# Varying a nanobody against a DUF45 domain-containing protein

An isoleucine on a loop of the target, a DUF45 domain-containing protein, lies where a nanobody's framework meets its binding loops, the CDRs. Nearby, the long CDR3 reaches along the target's helices. All structures and binding effects described here are computed, not measured.

Target sequence: MIATTEEQHLLEKWQKKLCLQEWRIKLVTHLRPEEMSVSNAAGCTDWSESIKTARIEIINPACYGDRIVPFNFEKTLVHELLHLKFSFWCQDEYSVADRLMHQMIDDLARALTEGDSDED

Starting nanobody: QVQLVESGGGLVQAGGSLRLSCAASGFKVRDYPVGWYRQAPGKQRELVAAIYTLGSTGYADFVEGRFTISRGNAKNTVYLQMNSLSVEDTAVYYCATEVIYHHNQWEMYWGQGTQVTVSS

Folding the sequences together gives this model.
Amino acid sequence: MIATTEEQHLLEKWQKKLCLQEWRIKLVTHLRPEEMSVSNAAGCTDWSESIKTARIEIINPACYGDRIVPFNFEKTLVHELLHLKFSFWCQDEYSVADRLMHQMIDDLARALTEGDSDED
Amino acid sequence: QVQLVESGGGLVQAGGSLRLSCAASGFKVRDYPVGWYRQAPGKQRELVAAIYTLGSTGYADFVEGRFTISRGNAKNTVYLQMNSLSVEDTAVYYCATEVIYHHNQWEMYWGQGTQVTVSS
């Protein structure tokens, strides 16, 4: 689905905070699992570095699943944006190093968003 | 490769205490979220407690104040201290870890479970 006005404003806020304003980003949200570009994913980022364009997909919260880490839209969005900051990363997608890097992205996304959304 | 082995379950009188252990191999417990789930007969599996990579913890509403999750990094083990047990806590308790990899994809790894039975 096309992102809501609130979701779009949140994207713009974080593009500014992360210095990603040169990126043209299409944000689609509330996707069912079969609509996601990859399986078993809370979010997905597909990009072209040369023309600075990206598509970010975020799962429908009702389809998030029985996970240890609870769903949070802002954290998930920041996680996907951080892929653009680490677009130079090139590892075997099932290596230990790749798994640890993705966990670090998720940890960073959570740390960055805890103070912004939960303190109000 | 990734293995989780629970221990410490058993029969306990109401008001009593148990300490569950989850010994991990194939990964370090400090590197991934680890959670305790439980499943009572005829009910859906539910998250009881979680410890996240950066050390924060979370608890289900029904647990707050009675249970404590912790980890021993030297023994690569996660613990659930359960106090003030009641018959409603009777269930199989499972240890699980959540691994994030490429494209914010996820996989859950589960232990085989340990039975906790609380008698009146």

Numbering is sequential along each chain, not by an antibody scheme. Each variant mutates the running best, initially the starting nanobody.

## 1. I100T

The binder's I100, in CDR3, rests against D106 on a target helix, and I100T makes it smaller and more polar. Modelled with the target, this variant appears to be a far weaker binder. No reliable bound arrangement emerges, so the lost hydrophobic bulk is only a plausible cause. I100 stays.

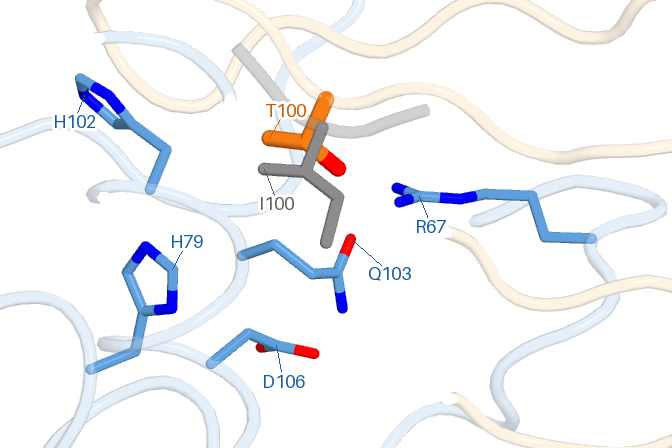
I100T is shown with the old side chain gray, the new one orange, and target residues, including H79, H102 and D106, blue. Throughout, dashed lines are the polar contacts of just the one model drawn; the text follows the consensus of the predictions, so the two can differ.

## 2. P33M and E98T

The binder's P33, in CDR1, touches target I68 and V69. Its E98, in CDR3, hydrogen-bonds to their backbone and forms a salt bridge with target R67. With P33M and E98T, the binder is predicted to underperform the running best by a wide margin, and its placement becomes uncertain. Threonine may be too short to replace glutamate's bonds, but methionine could also be responsible. Neither mutation is kept.

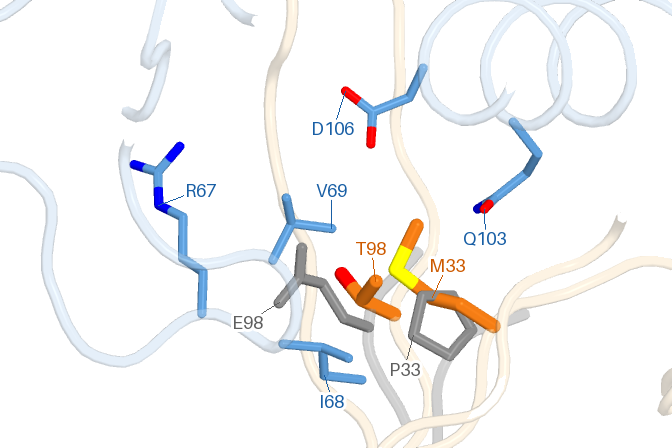
E98T and P33M are shown near target R67, I68 and V69.

## 3. Y101F

Y101F removes the hydroxyl from a CDR3 tyrosine that leans on target Y94. The mutation leaves predicted affinity about the same. The phenylalanine lies against target R99, while binder Y32 gains contact with target L100 and binder Y37 loses its packing against target D66. The hydroxyl seems dispensable, but the starting design remains the running best.

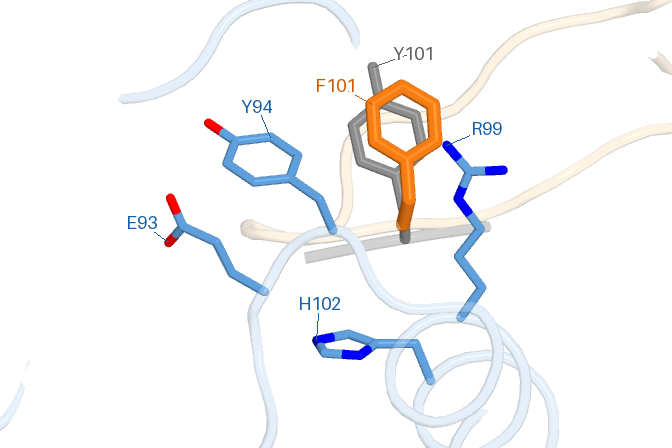
Y101F is shown with target E93, Y94, R99 and H102.

## 4. P33L

P33L puts leucine in place of the CDR1 proline beside target I68 and V69. The variant's modelled grip is far looser than before, with no dependable complex to inspect. Leucine may be too bulky for this spot, as methionine may be in variant 2. The mutation is dropped.

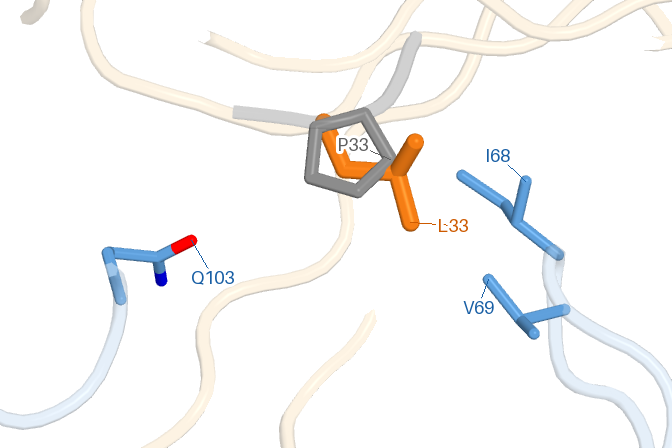
P33L is shown beside target I68, V69 and Q103.

## 5. N104D

The binder's N104, in CDR3, touches target H79 and hydrogen-bonds to target E80. N104D keeps its shape but adds a negative charge. Compared with the running best, predicted binding is better.

The aspartate hydrogen-bonds to target H79 and H83, a helical turn apart. A carboxylate is a good acceptor for histidine donors, which probably outweighs the like charge of target E80 close by. Binder I100 and Y101 also gain contacts with target H102 and R99, respectively. N104D is carried forward.

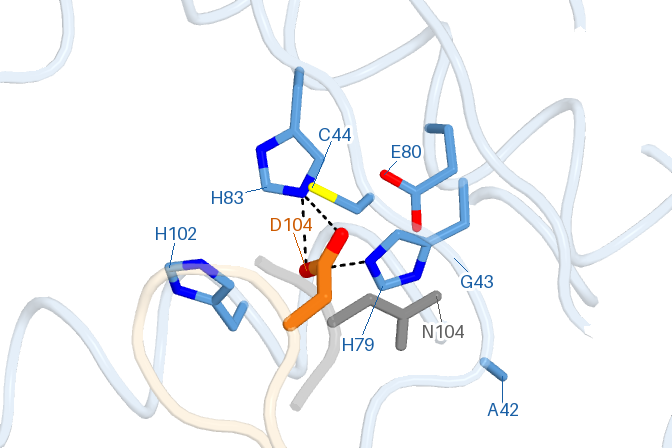
N104D is shown among target residues including H79, E80 and H83.

## 6. D31T and Y101L

D31T removes a CDR1 charge next to target L100, and Y101L replaces the aromatic ring now resting on target R99. Together they render the modelled binder about as sticky as before. The threonine only grazes target L100 and Q103, while the leucine maintains the contact with target R99. That contact apparently needs no ring, although opposing effects could cancel. Neither mutation is adopted.

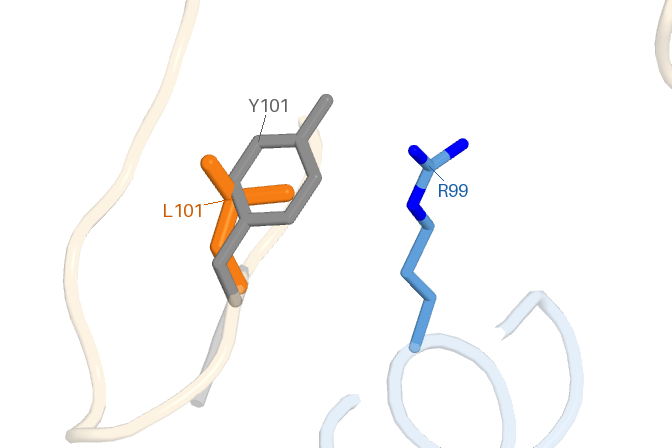
Y101L is shown next to target R99.

## 7. V34L

V34L enlarges a CDR1 valine that only brushes target I68. In the computed complex, this variant looks like a weaker binder. Leucine makes equally little contact, while binder P33 loses its packing against target I68 and Q103, and framework Y37 loses its hydrogen bond to the target I68 backbone. The extra bulk probably acts indirectly, by shifting its neighbours. V34 stays.

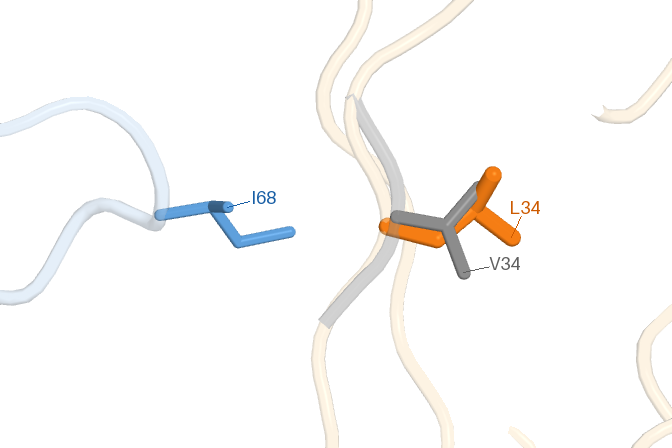
V34L is shown near target I68.

## 8. V34T and G35E

The binder's V34 and G35, both in CDR1, have only glancing contact with target I68. V34T adds a hydroxyl, and G35E adds a charged side chain. The binder is expected to fall far short of the running best, and it cannot be placed reliably on the target. Glutamate may crowd the space glycine leaves, or threonine may unsettle the fold. Both are discarded.

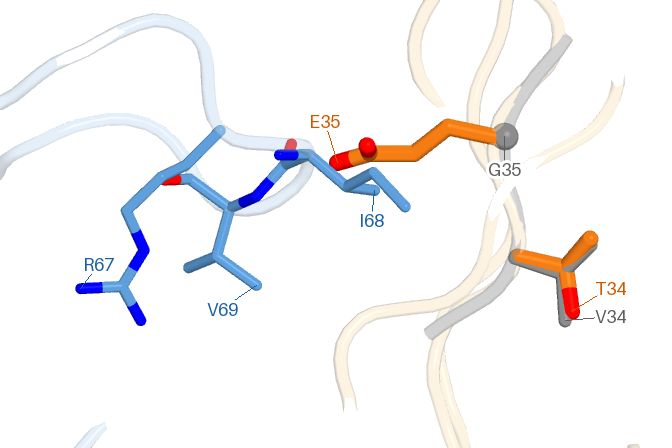
G35E and V34T are laid onto the earlier design's pose beside target R67, I68 and V69.

## 9. P33N

P33N puts a small polar residue in place of the CDR1 proline, which now contacts target I68, V69 and Q103. The mutation boosts predicted affinity.

Of those partners, asparagine keeps only target I68. Binder H102 gains contact with target D98, and binder E107 hydrogen-bonds to target N40, but other contacts vanish, including binder Y37's bond to the target I68 backbone. This exchange does not clearly explain the gain, though a compact residue may fit where leucine does not. P33N joins N104D in the running best.

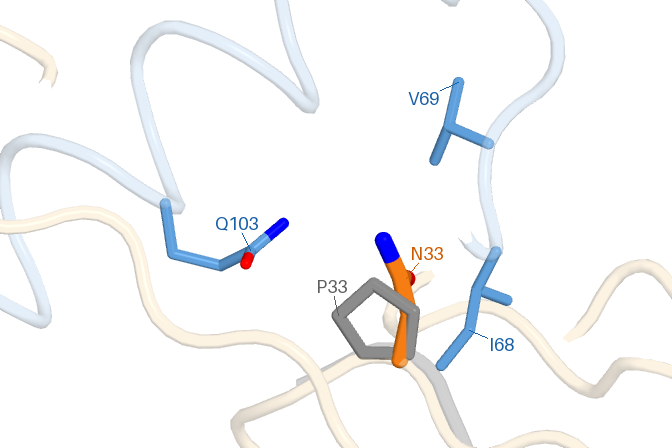
P33N is shown with target I68, V69 and Q103.

## 10. N33P and W106V

N33P restores proline where asparagine touches target I68. W106V shrinks a CDR3 tryptophan that lies against target R67 and shares a backbone hydrogen bond with target N40. The variant's computed grip is tighter than before.

Valine preserves both interactions, proline meets target V69, and binder Y37 regains its bond to the target I68 backbone. Because this design differs from variant 5 only by W106V, valine seems responsible for the advance over that variant, perhaps by fitting more easily between the target's loops. Both mutations are carried forward.

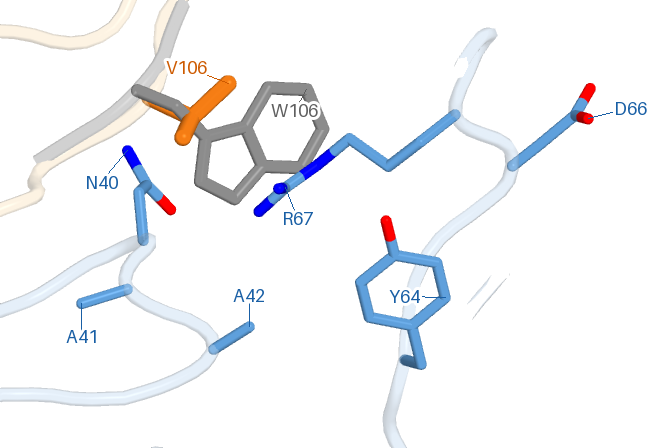
W106V is shown among target residues including N40, D66 and R67.

## 11. G58K

G58K adds a long, positive side chain at a CDR2 position with no lasting target contact. Against the running best, predicted binding is roughly equivalent. Lysine finds no consistent partner either, probably because it lies outside the interface. G58 is retained.

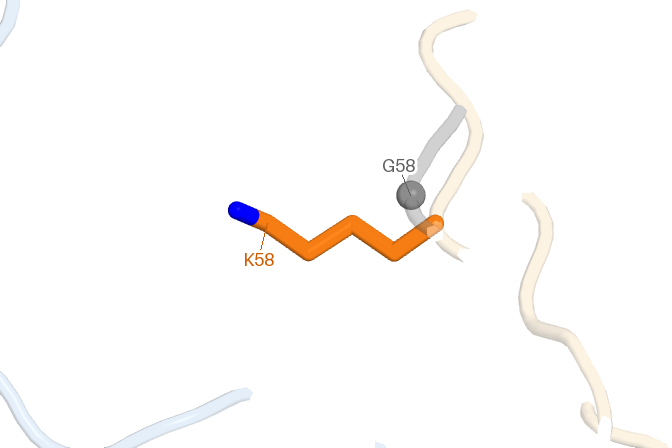
G58K is shown with no target residue close enough to draw.

## 12. P33N and D104N

P33N replaces the proline touching target V69, while D104N neutralizes the aspartate bonded to target H79 and H83. The pair makes the modelled binder far less sticky.

Binder N33 touches target I68, and binder N104 shifts its hydrogen bonds to target A42, G43, R67 and E80. Binder Y37 and E98 lose bonds to the backbone of target I68 and V69, respectively. Given variants 5 and 9, losing the carboxylate is the likelier cause, but N33 may behave differently with V106 present. Neither mutation is kept.

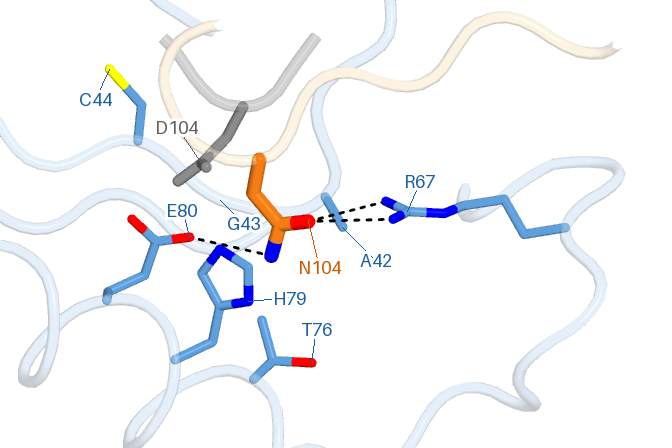
D104N is shown with target residues including G43, R67, H79 and E80.

## 13. T53W and E98V

T53W enlarges a CDR2 threonine that touches target Q103 and hydrogen-bonds to target D107. E98V removes the carboxylate holding the backbone of target I68 and V69. As modelled, the variant seems a much weaker binder, with no trustworthy bound position. Tryptophan may crowd the target helix, and valine's side chain cannot form hydrogen bonds, but their effects cannot be separated. Both are rejected.

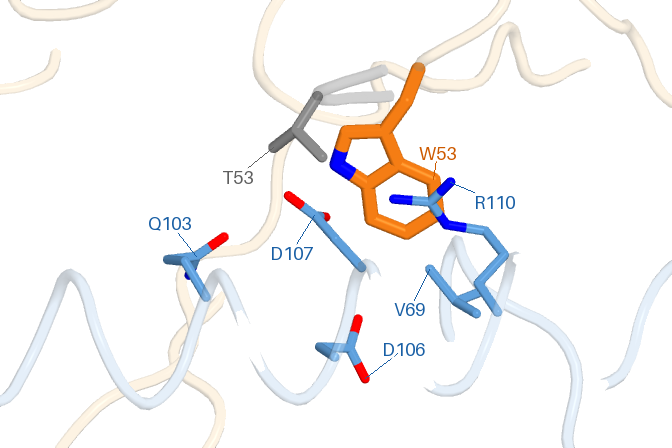
T53W is shown near target residues including Q103, D107 and R110.

## 14. V34M and I100Y

V34M lengthens the CDR1 residue skimming target I68, and I100Y replaces the CDR3 isoleucine lying against target H102 and D106. This binder is predicted to underperform the running best.

Methionine still hardly reaches the target. Tyrosine keeps isoleucine's partners, adds target H79 and hydrogen-bonds to target D106, so the contacts do not explain the decline. Either larger side chain could introduce strain, and neither is retained.

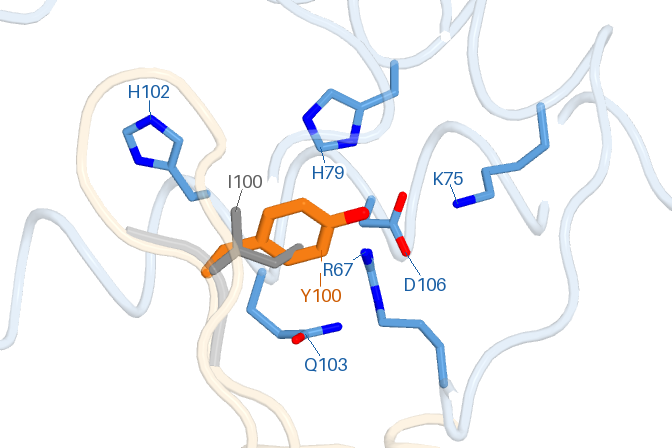
I100Y is shown among target residues including H79, H102 and D106.

## 15. D31Y and T97W

D31Y places a ring in CDR1 where aspartate meets target L100. T97W places another in CDR3, where threonine scarcely reaches target I68. The mutations compromise predicted affinity. Both positions keep much the same contacts, and binder P33 adds target I68 and Q103, leaving no obvious explanation at the interface. The running best is unchanged.

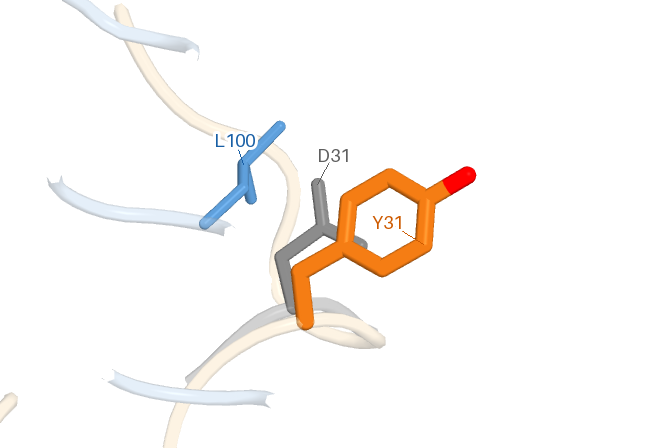
D31Y is shown beside target L100.

## 16. V99I

V99I adds one carbon to the CDR3 valine resting against target R99. The variant's expected grip is neither appreciably tighter nor looser. Isoleucine meets the same arginine, suggesting that valine already supplies enough nonpolar surface. V99 stays.

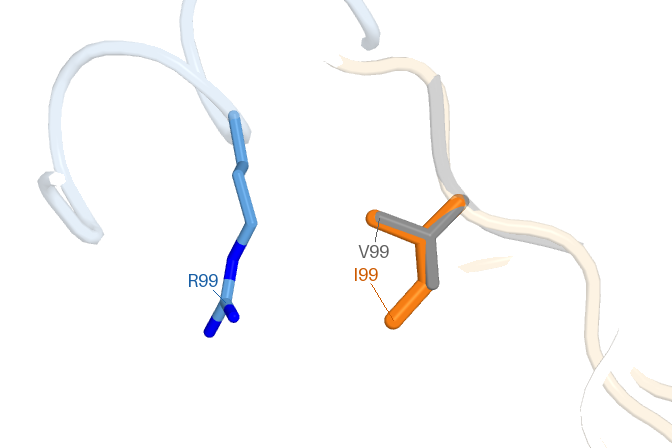
V99I is shown against target R99.

## The resulting nanobody

The overall best is variant 10, which differs from the start by N104D and W106V and is predicted to bind far better.

Its sequence: QVQLVESGGGLVQAGGSLRLSCAASGFKVRDYPVGWYRQAPGKQRELVAAIYTLGSTGYADFVEGRFTISRGNAKNTVYLQMNSLSVEDTAVYYCATEVIYHHDQVEMYWGQGTQVTVSS

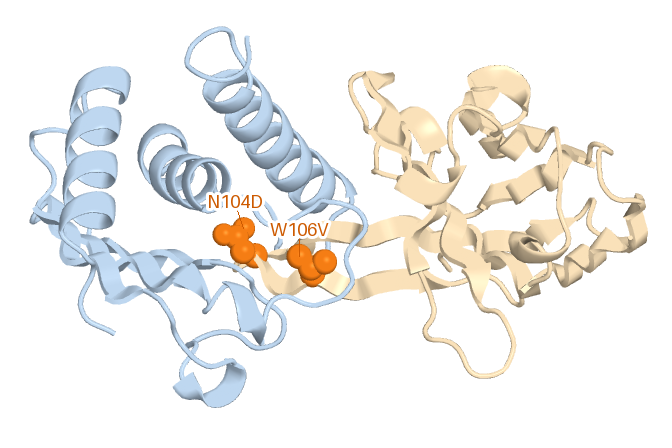
The whole complex is shown with the target pale blue, the binder pale orange, and the N104D and W106V side chains as orange spheres.

## What this target wants from a binder

The predictions favor aspartate at binder position 104, facing target H79 and H83, and a compact valine at 106, against target R67. They favor designs in which binder Y37, Y52 and E98 hydrogen-bond to the backbone around target I68 while enclosing its side chain. Along the target's helices, the preferred design keeps hydrophobic binder I100 and small, hydrogen-bonding binder T53.

Binder position 33 appears to need a compact residue, with proline or asparagine suitable depending on the other mutations. Positions 58, 99 and 101 tolerate the replacements tried.

The predictions disfavor threonine at binder position 100 and leucine at 33 or 34. Replacing binder E98 or G35 also looks risky, although that evidence comes only from paired mutations. Bulky aromatics deserve similar caution, since variants carrying them can gain contacts and still lose predicted affinity.